The target is a DUF6318 domain-containing protein from Cellulomonas, possibly just one domain of it: MLAASLTACTGEPAGGPTPTRTASARPTAEPTPTPTTTPEPERPAAMDDPGVDGAVAAATYFLSLYPYVYNTGDLTAWKALSHPECVFCASVVTNVEEMHALGQRQEGTELTVVPGESAEIEVGVWFSVRLDVAQGEWTVVGLQGEPVRSGPAQNYAFTLAVVRDSERWVIRAAEATPSA

The starting design is a 76-residue minibinder: MTKKEKKKMQKLMDLFQMKANKFNFVNISIEHTKDIIKNGSGKAKKKAREHLKGFLALKKQFKIDFPEELAEILAL

Folding the sequences together gives this model.
């Protein structure tokens, strides 16, 4: 799932694409099919709750950004929620930047998130959030929409350390294990 | 590279990243539980000591199961 995006997969752009100038040579050219884009998830009001329900909402919202950042390359909201020392968080940034620098994007990747057991580990400050995540099938496509790589649907059990700092939610760390 | 080789390499990289994420999670959990033990209330300290035992066991097992991956993670 999230690890699948770790690969900058230098599946080597054999011969490389035609220079980008060619791809944009006809700014007023005939209409081309519009690629499907993932809409940006909205920040839920539930995140305003300072307790465990707010932490669960923050973690859920954070994971809802995953298909969006892989599809669009827009990491603004993802980075705003990411702690600088969160290895999982940084790995997604690296993967998305490398993918989009190649003109690739990921399609599919629908996430269904079901909260599991969560706890307030340090009162008002540190929360352990458990999420059961079902990830749909996904495909990485290139500049012309050609398939580059794909993967199957997969379930994951996520555990996230979510902290509240200055009335903001921050993902301090996350890990996932494949599940049935 | 063939499609089969690309898919295999992707799986290996994904597995490594999952291990790095888990190691990071375990380490920050150990640090946090130690902080609670030092600075927290009596009830919070008792709970943190129980959690710390679990996290230390997970870290020890990780070092046993994945020594090569751990060496790679620590080099980062």

The site centers on target strands carrying Ile121, Glu122, Trp126, Thr159 to Ala161 and Arg172 to Pro178, with Glu85, Val87 and Phe88 in a neighboring loop and helix. The binder lays its first helix across this surface, while its second reaches target Ile121. All structures and binding effects described here are computational predictions, not laboratory measurements. Each candidate is compared with the parent sequence, meaning the best design so far.

## Candidate 1: His51Asn

With His51Asn, predicted affinity is much higher. The histidine, in the binder's second helix, rests against target Ile121. The smaller asparagine only grazes that residue, and binder Phe55 now settles against it, while binder Ile28 loses contact with target Ala173. The gain may come from giving Ile121 a more hydrophobic partner. This candidate becomes the parent sequence.

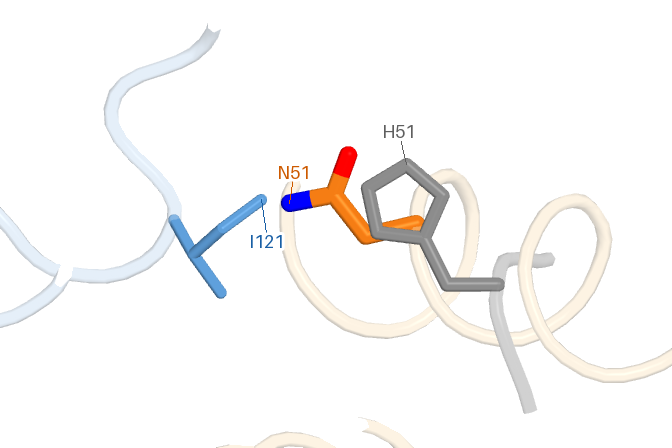
His51Asn beside target Ile121, with the old side chain in gray, the new one in orange and the target in blue. Only one of the repeated predictions is pictured each time, with dashes for its possible hydrogen bonds; the description keeps to bonds found in a majority of the models.

## Candidate 2: Lys22His/Phe25His

Lys22His/Phe25His is predicted to destabilize the complex severely. In the parent's first helix, Lys22 forms a salt bridge with target Glu175 and hydrogen bonds with Thr177 and the Ala176 backbone. Binder Phe25 lies across target Thr159, Leu160, Ala161, Ala173 and Glu175. The model cannot place the variant reliably. Histidine is shorter than lysine, usually uncharged and more polar than phenylalanine, so either substitution could be responsible.

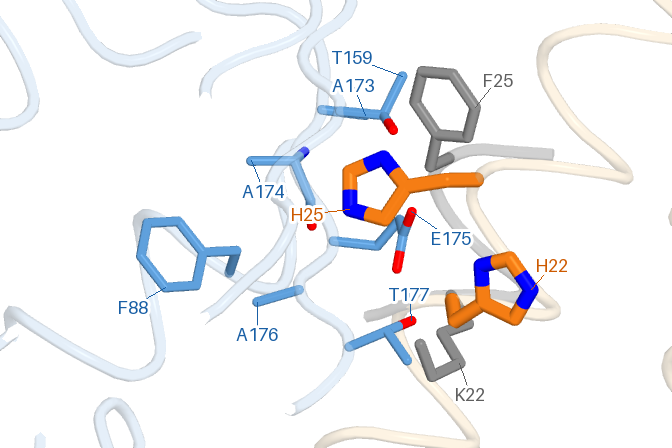
Lys22His/Phe25His overlaid on the parent's pose, near target Thr159, Glu175 and Thr177.

## Candidate 3: Phe25Leu/Phe55Leu

Phe25Leu/Phe55Leu is far less likely to bind, by the model, and no dependable arrangement emerges. Leucine keeps both binder positions hydrophobic, but may lack the broad surface that Phe25 offers the target strands and Phe55 offers Ile121. The two effects cannot be separated here.

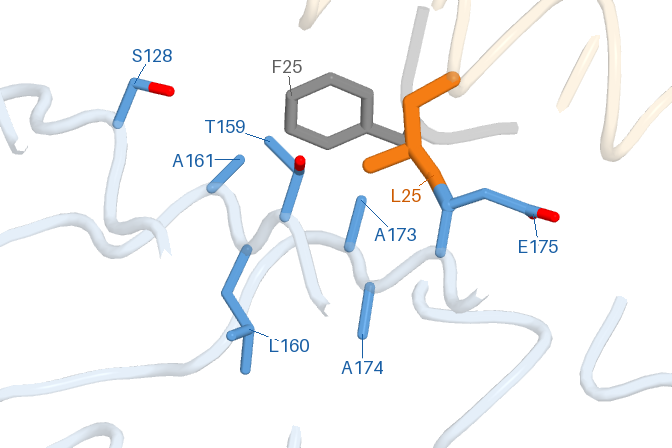
Phe25Leu with target Thr159, Leu160, Ala161 and Ala173.

## Candidate 4: Met13Ile/Lys22Tyr

Predicted affinity falls sharply with Met13Ile/Lys22Tyr, and the binder's placement becomes uncertain. Binder Met13 has no consistent target contact, whereas tyrosine at 22 removes the charge that pairs with target Glu175. That loss is the likelier cause, although an effect of Ile13 on the first helix cannot be excluded.

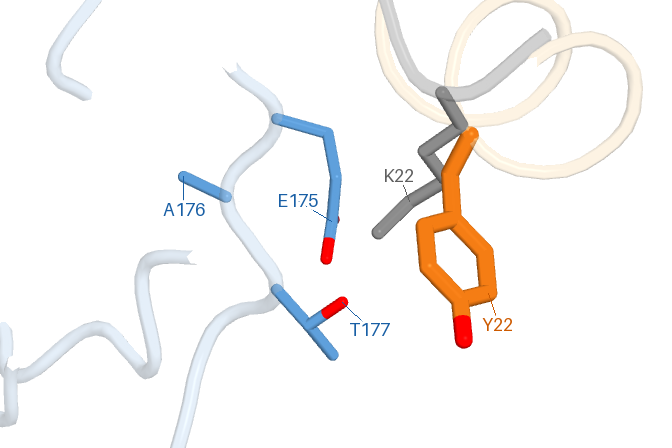
Lys22Tyr overlaid on the parent's pose, beside target Glu175, Ala176 and Thr177.

## Candidate 5: Asn24Ala

Asn24Ala lowers predicted affinity. From the binder's first helix, Asn24 hydrogen bonds to the backbone of target Glu85 and Val87. Alanine still touches Val87, but its methyl group cannot make those bonds, which suggests that the amide contributes more than bulk.

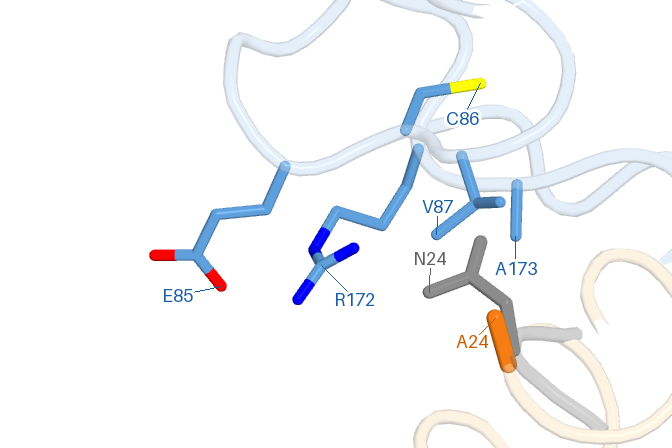
Asn24Ala beside target Glu85, Cys86 and Val87.

## Candidate 6: Asn21Phe/Phe55Leu

The model makes Asn21Phe/Phe55Leu much less likely to bind and finds no convincing complex. Binder Asn21, in the first helix, hydrogen bonds to the backbone of target Phe88 and fits against Phe88 and Glu175. A phenyl ring cannot supply that bond and may crowd the site, though losing binder Phe55 could also explain the result.

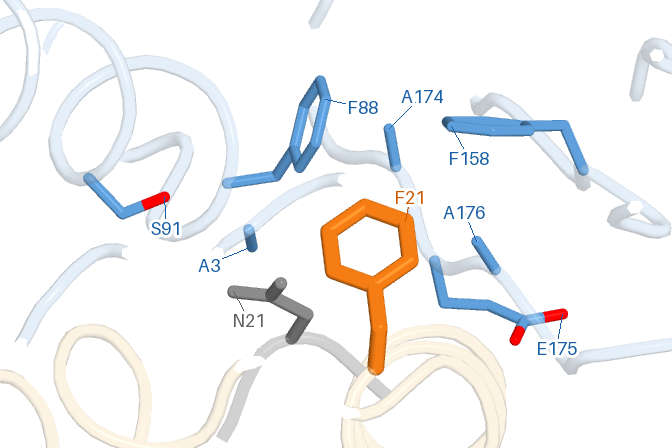
Asn21Phe overlaid on the parent's pose, near target Phe88 and Glu175.

## Candidate 7: Phe25Ala/Phe55Trp

A large destabilization is predicted for Phe25Ala/Phe55Trp, leaving no trustworthy contacts to inspect. Alanine removes the ring covering the target strands, and tryptophan may be too bulky beside target Ile121. Either could undo the fit.

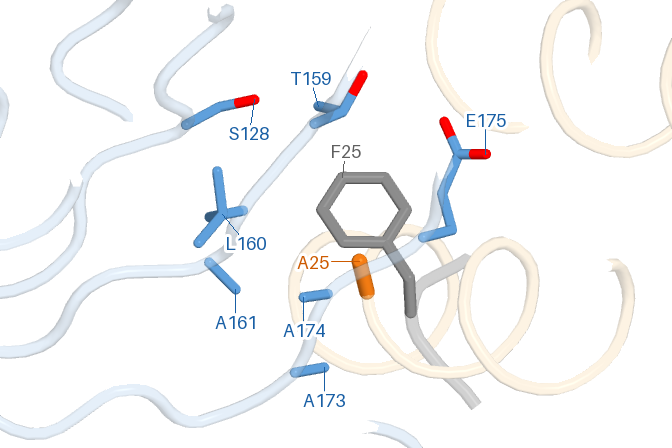
Phe25Ala overlaid on the parent's pose, facing target Thr159, Ala161 and Ala173.

## Candidate 8: Ile28Ala/His32Lys

Ile28Ala/His32Lys, both in the first helix, is predicted to stabilize the complex. Binder His32 hydrogen bonds to target Glu122; lysine forms a salt bridge there and keeps the contact with Trp126. Binder Ala28 still touches target Trp126 and Arg172, as isoleucine does. The new charge pair is a plausible explanation, but neither substitution is tested alone. Both enter the parent sequence.

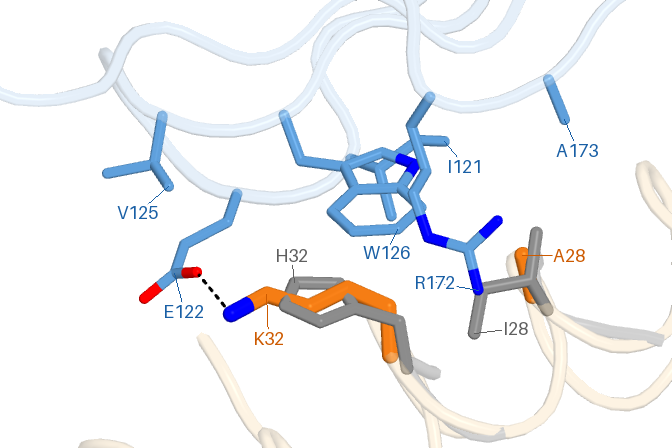
Ile28Ala/His32Lys with target Glu122, Trp126 and Arg172.

## Candidate 9: Asn21Tyr/Ser29Glu

For Asn21Tyr/Ser29Glu, predicted affinity is far lower, and the binding mode is unresolved. Again a large ring replaces the binder amide that bonds to the target's Phe88 backbone. Binder Ser29 only brushes target Trp126, and glutamate there may be unwelcome on a surface that already carries acidic residues. Both substitutions may contribute.

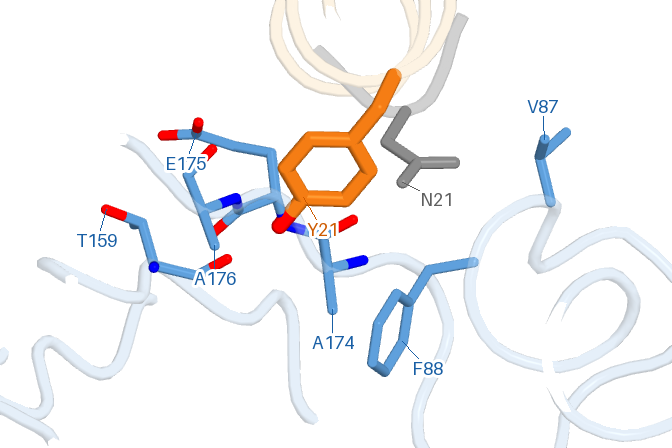
Asn21Tyr overlaid on the parent's pose, near target Val87, Phe88 and Glu175.

## Candidate 10: Asn24Tyr/Asn51Tyr

By the model, Asn24Tyr/Asn51Tyr is less likely to bind. Binder Tyr24 touches target Val87 but loses the backbone hydrogen bonds, while Tyr51 rests on target Ala119 and Ile121. Elsewhere, binder Asn21 loses its bond to target Phe88, and binder Ala28 leaves target Arg172. The added packing apparently does not repay these losses.

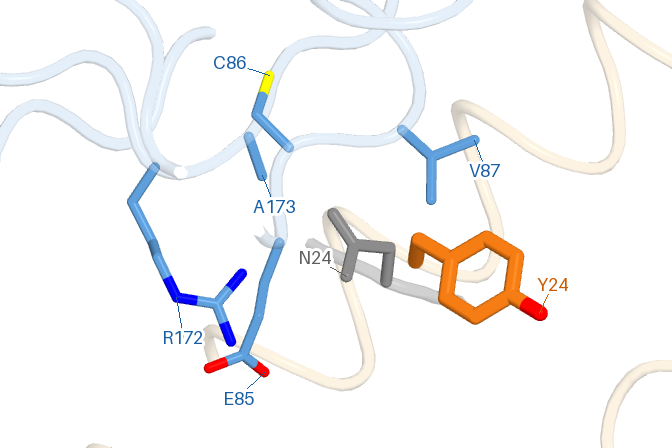
Asn24Tyr with target Glu85, Val87 and Arg172.

## Candidate 11: Asn24His

Asn24His is predicted to destabilize the complex greatly, and the binder has no well-defined position. Histidine can form hydrogen bonds, but its ring probably cannot match the amide's geometry against the backbone of target Glu85 and Val87. Polarity alone seems insufficient.

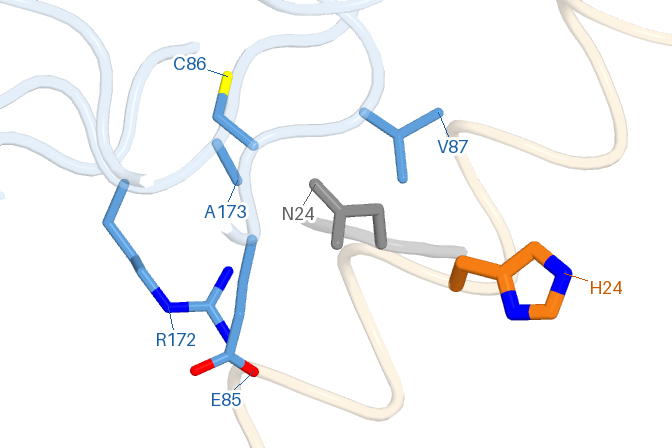
Asn24His overlaid on the parent's pose, beside target Glu85, Cys86 and Val87.

## Candidate 12: Phe55Met

Predicted affinity drops steeply with Phe55Met, and the model settles on no reliable placement. This substitution isolates binder position 55. Flexible methionine may cover target Ile121 less well than a rigid ring, though that modest contact does not fully explain so large an effect.

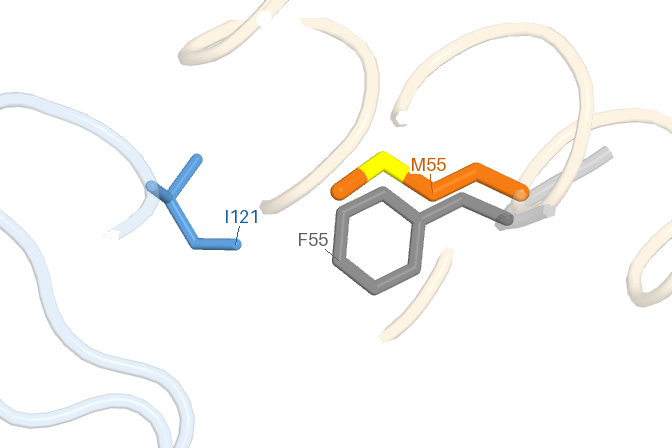
Phe55Met overlaid on the parent's pose, next to target Ile121.

## Candidate 13: Lys22Asn/Asn51Trp

Lys22Asn/Asn51Trp has much lower predicted affinity, and the binder docks differently. Binder Asn22 bonds to the backbone of target Ala174, replacing lysine's links to Glu175 and Thr177, while binder Trp51 lies against target Glu122. The lost charge, the added bulk or both may drive the shift.

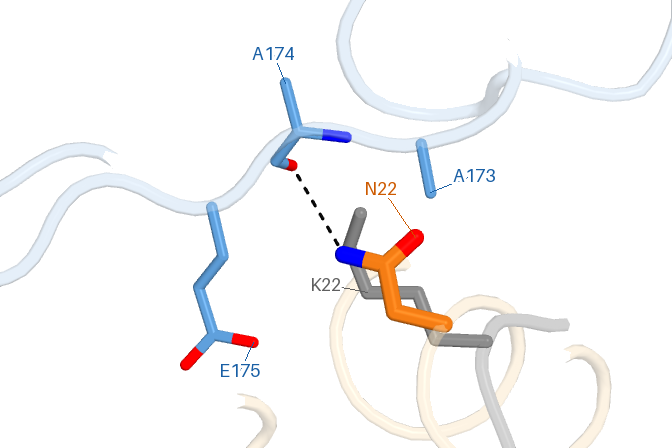
Lys22Asn near target Ala174 and Glu175, with the parent binder overlaid on the new pose.

## Candidate 14: Phe25Glu/Phe62His

Binding is far less likely for Phe25Glu/Phe62His, according to the model, which yields no credible arrangement. Glutamate at binder position 25 would put a charge on a largely nonpolar patch beside target Glu175. That probably matters more than replacing Phe62, in the second helix, which only skims Glu175, but the two are not separated.

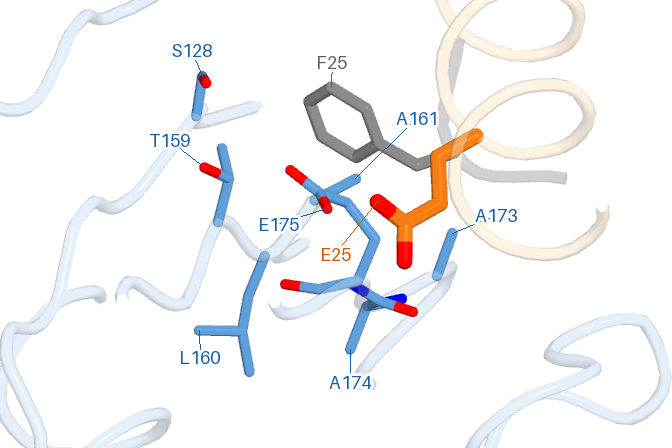
Phe25Glu overlaid on the parent's pose, facing target Ala161, Ala173 and Glu175.

## Candidate 15: Phe25Thr

Phe25Thr strongly destabilizes the predicted complex, leaving its geometry uncertain. Threonine is small, polar and less suited to a helix, and probably cannot cover the target strands. Replacing binder Phe25 alone is thus enough for a large loss, consistent with the earlier paired substitutions.

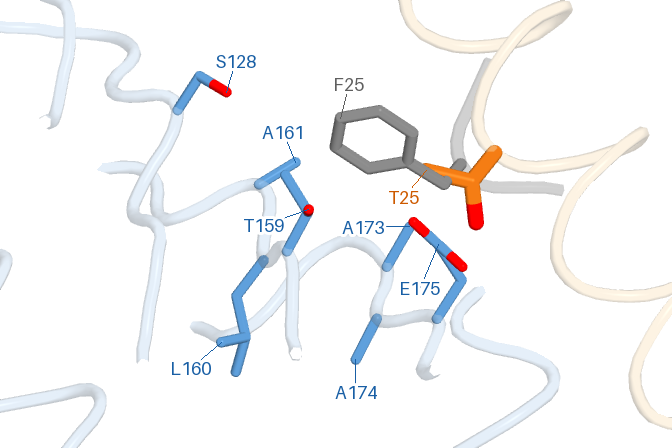
Phe25Thr overlaid on the parent's pose, near target Thr159, Leu160 and Ala161.

## Candidate 16: Ser29Ala/Pro67Lys

Predicted affinity is higher with Ser29Ala/Pro67Lys. Binder Ala29 sits against target Trp126, which serine hardly reaches, although binder Ala28 leaves that ring and binder Gln17 leaves target Ser91. Neither residue at binder position 67 makes a lasting target contact, but removing proline may steady the second helix. Either substitution could supply the gain, and both are kept.

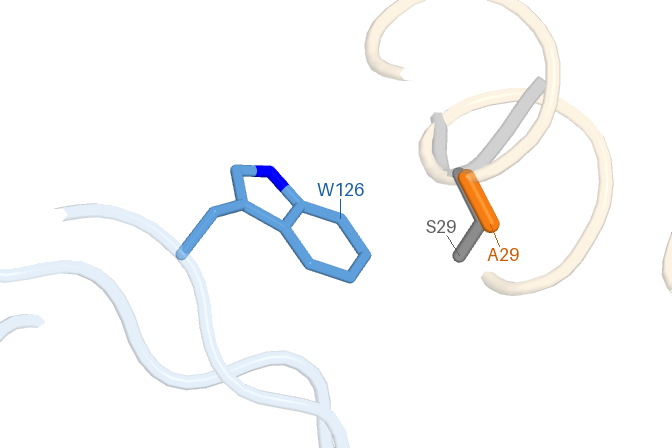
Ser29Ala beside target Trp126.

## What this target wants

The best design is His51Asn/Ile28Ala/His32Lys/Ser29Ala/Pro67Lys, with a confidently modelled interface and much higher predicted affinity than the start: MTKKEKKKMQKLMDLFQMKANKFNFVNAAIEKTKDIIKNGSGKAKKKARENLKGFLALKKQFKIDFKEELAEILAL

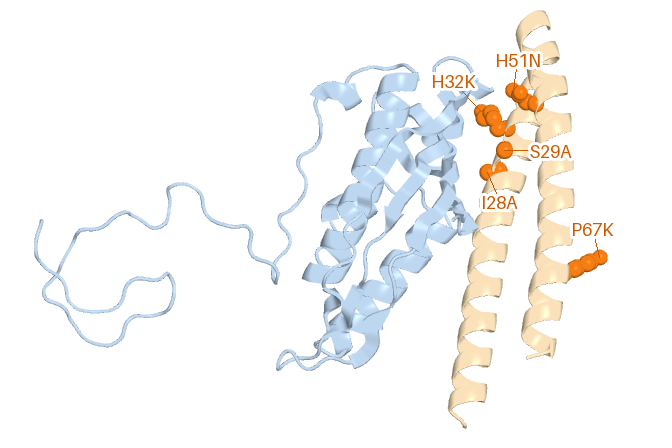
The final complex, with the target pale blue, the binder pale orange and the substituted side chains as orange spheres.

The predictions favor phenylalanine at binder position 25, over the target strands around Ala161 and Ala173, and at 55, against target Ile121. They favor asparagines at 21 and 24 for hydrogen bonds to the target backbone at Phe88, Glu85 and Val87, and lysines at 22 and 32 to pair with target Glu175 and Glu122. Binder Ile36 adds packing against target Ile121 and Glu122.

Small side chains appear to suit the surrounding binder positions: asparagine at 51 and alanines at 28 and 29, although the alanines, like Lys32, are supported only by paired substitutions. The predictions argue against replacing either phenylalanine, even with another hydrophobic residue, removing the charge at 22, or putting rings at 21 and 24.